Fitting a nanobody to a Nocardia monooxygenase

A mostly helical surface that mixes greasy side chains with polar and charged ones sets a binder a chemical problem: it must cover the greasy groups without stranding the others away from water. Here that surface belongs to an antibiotic biosynthesis monooxygenase from Nocardia, and the binder is a nanobody. All structures and outcomes below are computed, and none has been tested by experiment.

The target sequence is: MPNIQLSAVIEIRPEFIADFERTVDDLTTAAAAEPGLLEYRIWRDRTDPHRFLILERYLDQQALDTHRALPTVQAFVTALPTWLAISSRAALHTTEEFGTIPLNTAVPTQS

The nanobody starts as: QVQLQESGGGLVQAGGSLRLSCAASGGIRSINLMGWFRQAPGKEREFVAASITKTGATYYADSVRGRFTISRDNAKNTVYLEMNSLKPEDTAVYYCAAVNVDFKTGPYFEYKYFWGQGTQVTVSS

Numbering runs sequentially along each chain and follows no antibody scheme. Every edit is to the binder, and each variant is built on and compared with the running best, initially the starting design.

What happens with Y59L in CDR2 and Y111K in CDR3? The modelled interface deteriorates sharply. The binder's Tyr59 lay against the target's Phe16, Asp19, Ala79 and Trp83, while its Tyr111 covered target Val77 and Pro81 and hydrogen-bonded to the Val77 backbone. The variant cannot be placed reliably. Losing both rings and bringing a charge to a greasy patch may each contribute.

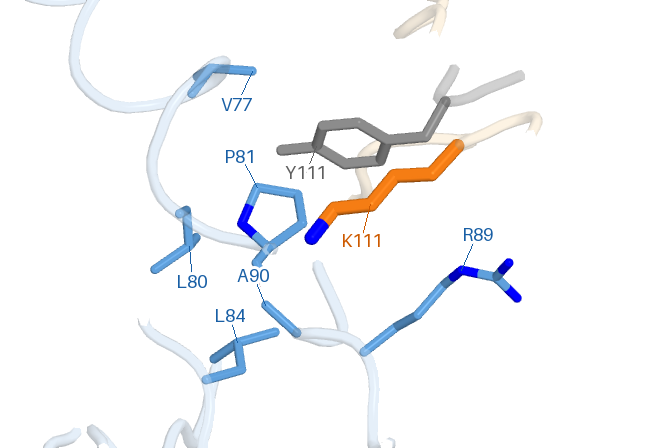
Y111K laid onto the earlier pose near target Val77 and Pro81, with the old side chain gray, the new one orange and target residues blue. Here and below, any dashes link polar atoms that lie close in one sampled model; the text counts only contacts that most of the models share.

How do T105W and Y111W, both in CDR3, fare? They underperform badly in silico. The binder's Thr105 only grazed target Arg68, whereas its Tyr111 rested on target Val77 and Pro81. Two bulky indoles may be hard to accommodate, but with no dependable pose, neither can be singled out.

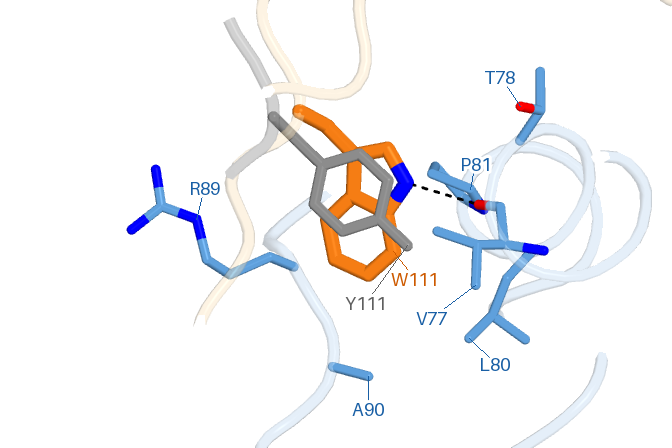
Y111W beside target Val77, Leu80 and Pro81.

What about A57K in CDR2 with Y111F? The pair is predicted to boost binding greatly and becomes the running best. The binder's Ala57 had no steady contact, and Lys57 just reaches target Asp19. Binder Phe111 gives up the hydroxyl's hydrogen bond but still covers target Val77 and Pro81. Binder Phe103 and Pro107 also gain backbone hydrogen bonds to target Arg68 and Gln61, respectively. Charge pairing and a wholly nonpolar ring are both plausible benefits, though the credit cannot be divided.

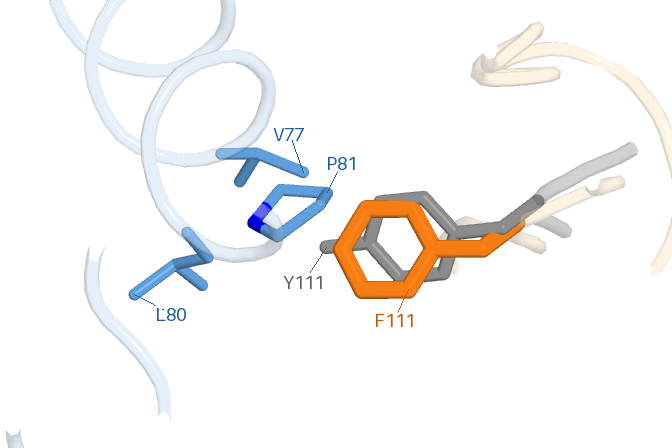
Y111F beside target Val77, Leu80 and Pro81.

What follows from F103G and G106S in CDR3? By the model, this variant is far less likely to bind. The binder's Phe103 sat on target Gln74 and Val77, and both original residues made backbone hydrogen bonds to target Arg68. No convincing pose remains. Removing a ring while moving the flexible glycine may unsettle the loop.

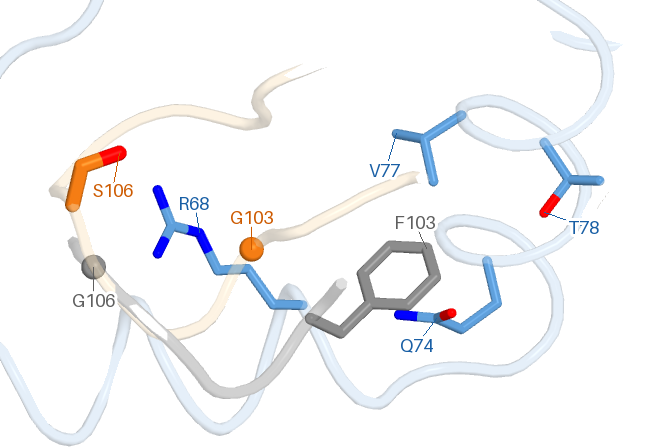
F103G and G106S near target Arg68, Gln74 and Val77.

Where does Y59L lead when paired with K104Y in CDR3? It is computed to be unfavorable. The binder's Leu59 keeps target Phe16 and Thr82 but loses Trp83, which tyrosine reached. Binder Tyr104 hydrogen-bonds to target Gln74, where lysine merely brushed Arg68. That bond apparently fails to offset the smaller footprint, as binder Phe47 and Ile52 also lose contacts.

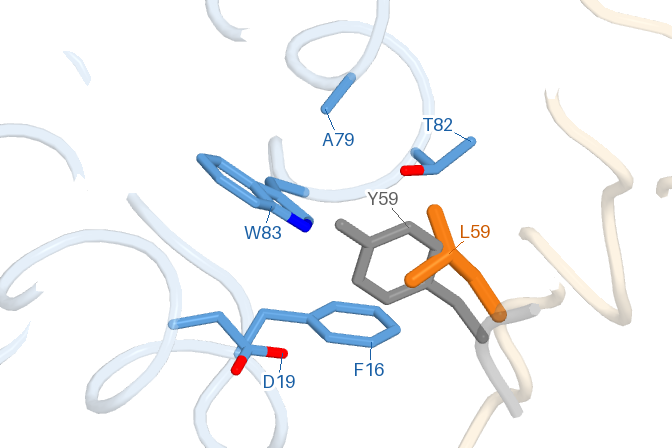
Y59L among target Phe16, Thr82 and Trp83.

What do V99M and F103Q in CDR3 do? They are predicted to diminish binding greatly. Binder position 99 moves from target Pro81 to Thr78. The binder's Gln103 leans on target Arg68, without phenylalanine's backbone bond or its cover of Gln74 and Val77. Farther away, binder Tyr59 leaves target Phe16 and Thr82, suggesting that the disturbance spreads.

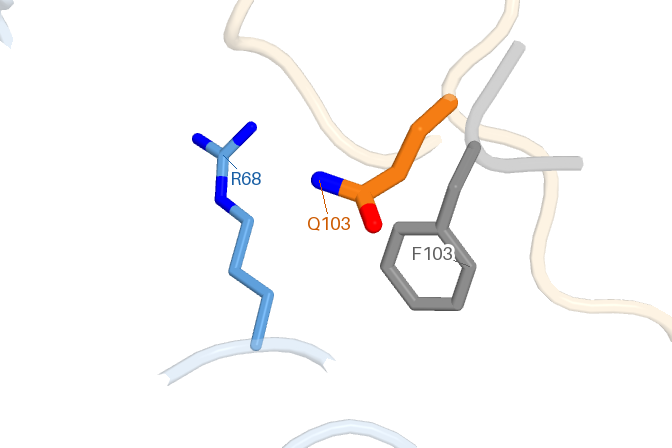
F103Q near target Arg68, with the old binder laid onto the new pose.

How does the model respond to L33T in CDR1 and Y108F in CDR3? The modelled interface deteriorates markedly. Binder position 33 makes only light contact either way. The binder's Tyr108, however, nestled among target Leu6, Leu64, His67, Arg68 and Leu92, hydrogen-bonding to His67. Phe108 keeps a backbone bond to target Arg68 but lies against just Leu92 and His93. The hydroxyl may seat the ring, although the second edit leaves that uncertain.

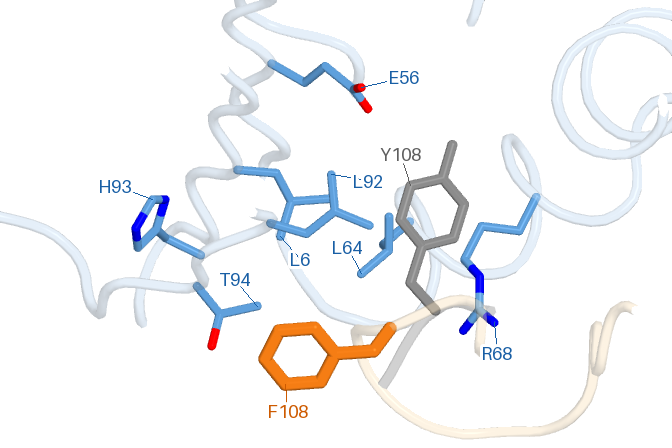
Y108F near target Leu6, Leu64, Leu92 and His93.

What does F103W do alone? It underperforms in silico. The binder's Trp103 preserves phenylalanine's contacts and also presses against target Arg68. Yet binder Pro107 loses its bond to target Gln61, and binder Tyr108 parts from target His67. The larger ring seems to fit locally at the expense of the rest of the loop.

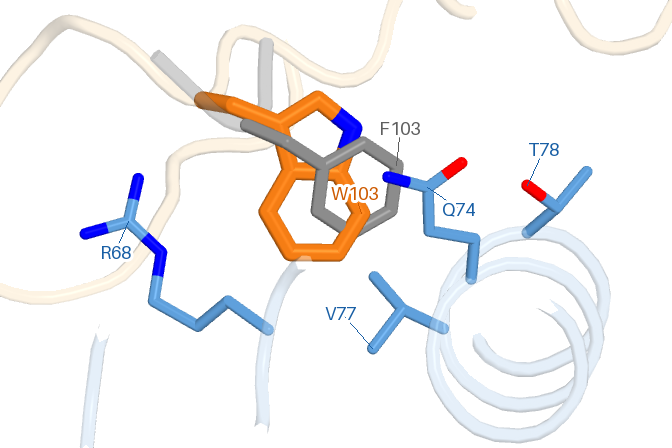
F103W beside target Arg68, Gln74 and Val77.

And F103D with Y108R? This variant is far less likely to bind, by the model, which finds no trustworthy placement. The binder's Phe103 covered target Val77, and its Tyr108 lay by target Leu6 and Leu64. Charges are probably costly to bury on such surfaces, and the new arginine could also repel target Arg68.

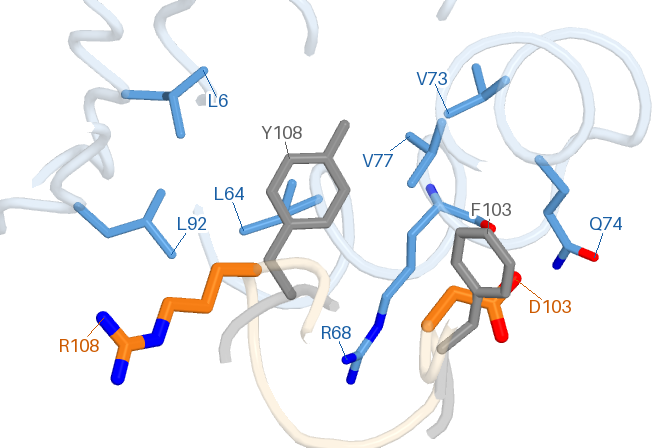
Y108R and F103D laid onto the earlier pose near target Leu64, Arg68 and Val77.

What comes of K104W and F109M in CDR3? They are computed to be strongly unfavorable, and the pose shifts. Binder position 104 goes from skimming target Arg68 to resting on Leu92. The binder's Met109 abandons target Val77, phenylalanine's partner, for a backbone pairing with Ala90. Binder Phe103 loses its hold on target Arg68 and Gln74, so the new contacts appear to displace better ones.

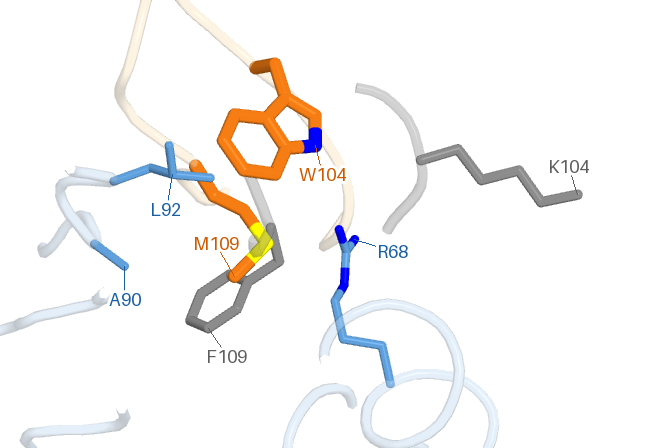
F109M and K104W near target Arg68, Ala90 and Leu92, with the old binder laid onto the new pose.

How do K57R and F103S compare? They fall far behind in silico. The binder's Arg57 forms a salt bridge with target Asp19, which lysine only approached, but also nears the positive target Arg22. Binder Ser103 hydrogen-bonds to target Gln74 while uncovering Val77, and binder Tyr108 loses target Leu6 and Leu64. The polar gains seem a poor trade for nonpolar contact.

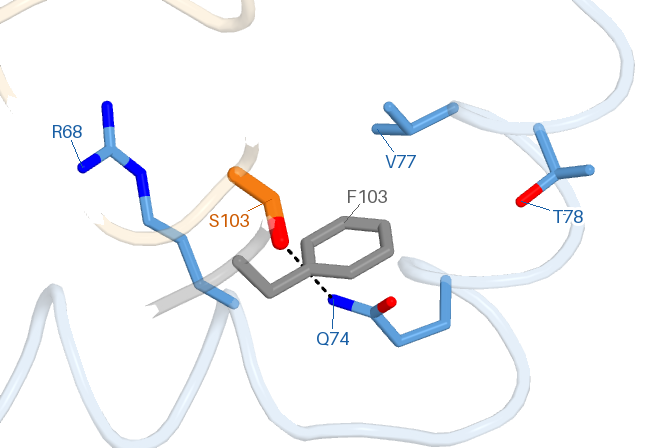
F103S near target Gln74 and Val77.

What if F103S comes with P107T in CDR3 instead? A large drop in binding is predicted. The binder's Ser103 retains the backbone bond to target Arg68 but leaves Gln74 and Val77. Binder Thr107 still touches target Leu92, though its backbone bonds to Arg68 where proline's reached Gln61. Binder Gly106 and Tyr108 both lose hydrogen bonds, perhaps because the loop lacks both its ring and proline's stiffness.

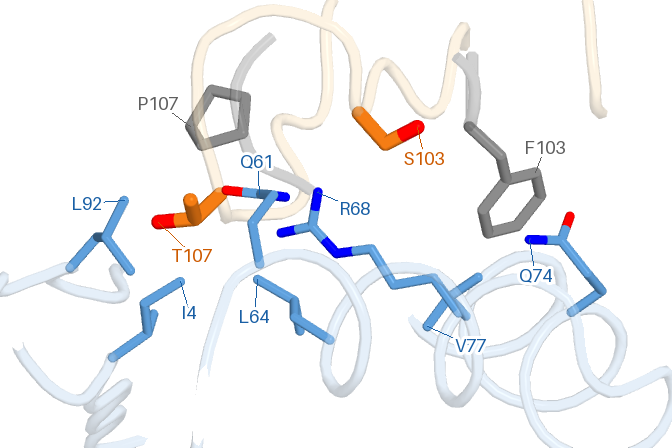
P107T and F103S near target Gln61, Arg68, Val77 and Leu92.

What is the effect of Y59T with Y113F in CDR3? The modelled interface deteriorates severely, leaving no credible pose. The binder's Tyr113 had only glancing contact with target Pro81, whereas its Tyr59 spanned target Phe16, Thr82 and Trp83. The short threonine is the likelier cause, though it is not tested alone.

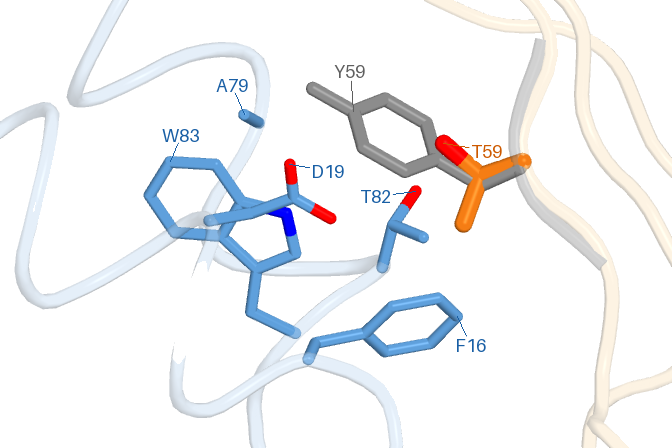
Y59T laid onto the earlier pose near target Phe16, Thr82 and Trp83.

What does N32D in CDR1 bring? It outperforms the running best in silico and takes its place. The binder's Asn32 and Asp32 alike only brush target Thr78. The edit adds a negative charge with little change in shape, and the contacts do not explain the gain.

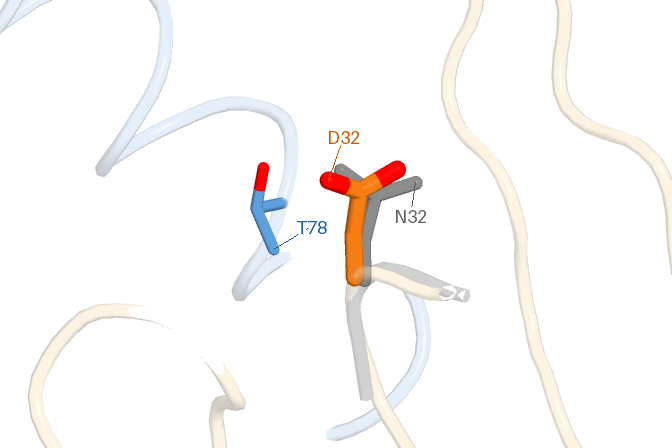
N32D near target Thr78.

How about Y108S and Y113L? The pair is computed to be highly unfavorable, and no reliable pose emerges. The binder's Tyr113 was marginal, near target Pro81, but its Tyr108 filled the space among target Leu6, Leu64, His67, Arg68 and Val73. Serine offers a hydroxyl but presumably lacks the reach and bulk to replace it.

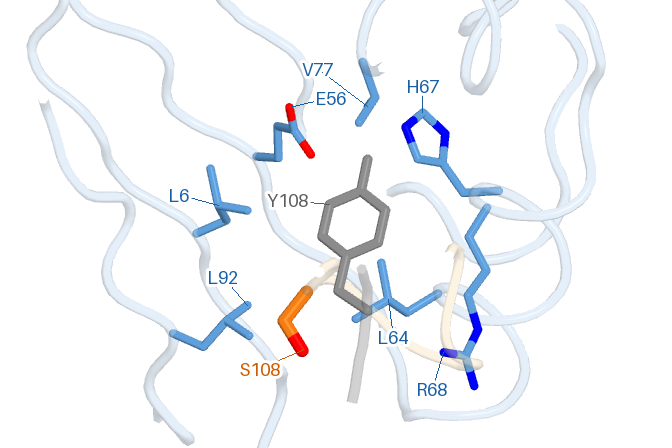
Y108S laid onto the earlier pose near target Leu6, Leu64 and His67.

What does Y59E do alone? It is predicted to diminish binding. The binder's Glu59 still meets target Phe16 and Thr82, and hydrogen-bonds to Trp83 where tyrosine lay against it. But it places a negative charge near target Asp19, and binder Ile52 loses target Thr78. Repulsion and the missing ring probably outweigh the new bond.

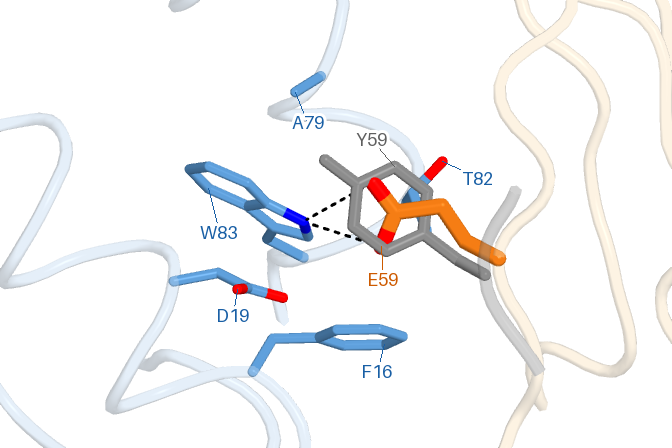
Y59E among target Phe16, Asp19 and Trp83.

The best design overall carries A57K, Y111F and N32D. It far outperforms the start in silico, with a confidently modelled interface in which binder Lys57 forms a salt bridge with target Asp19.

Its sequence is: QVQLQESGGGLVQAGGSLRLSCAASGGIRSIDLMGWFRQAPGKEREFVAASITKTGKTYYADSVRGRFTISRDNAKNTVYLEMNSLKPEDTAVYYCAAVNVDFKTGPYFEFKYFWGQGTQVTVSS

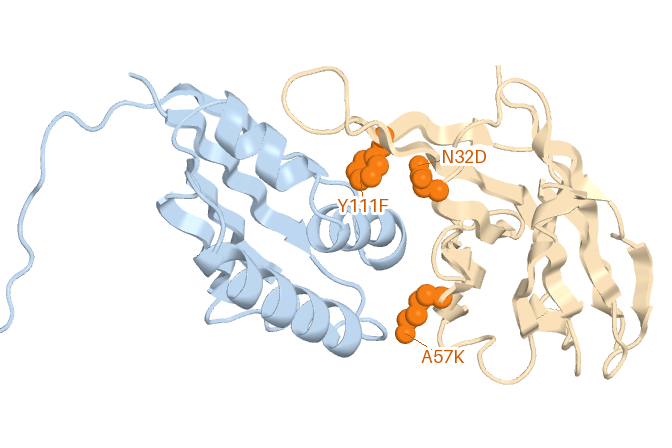
The final complex, with the target pale blue, the binder pale orange and side chains that differ from the start as orange spheres.

So what does this target want? The predictions favor aromatic side chains of the right size. In CDR3, that means binder Phe103, Phe109 and Phe111 around target Val77, and binder Tyr108 beside target Leu6 and Leu64, bonded to His67. Binder Gly106 and Pro107 supply backbone bonds to target Arg68 and Gln61. At the other patch, binder Tyr59 and framework Phe47 cover target Phe16 and Thr82. The favored charges are binder Lys57, facing target Asp19, and binder Asp32, for reasons unknown.

The predictions disfavor tryptophan at binder position 103 and an acid at 59. Evidence from paired edits also warns against small or polar replacements for these rings, and against trading broad nonpolar contact for an isolated hydrogen bond.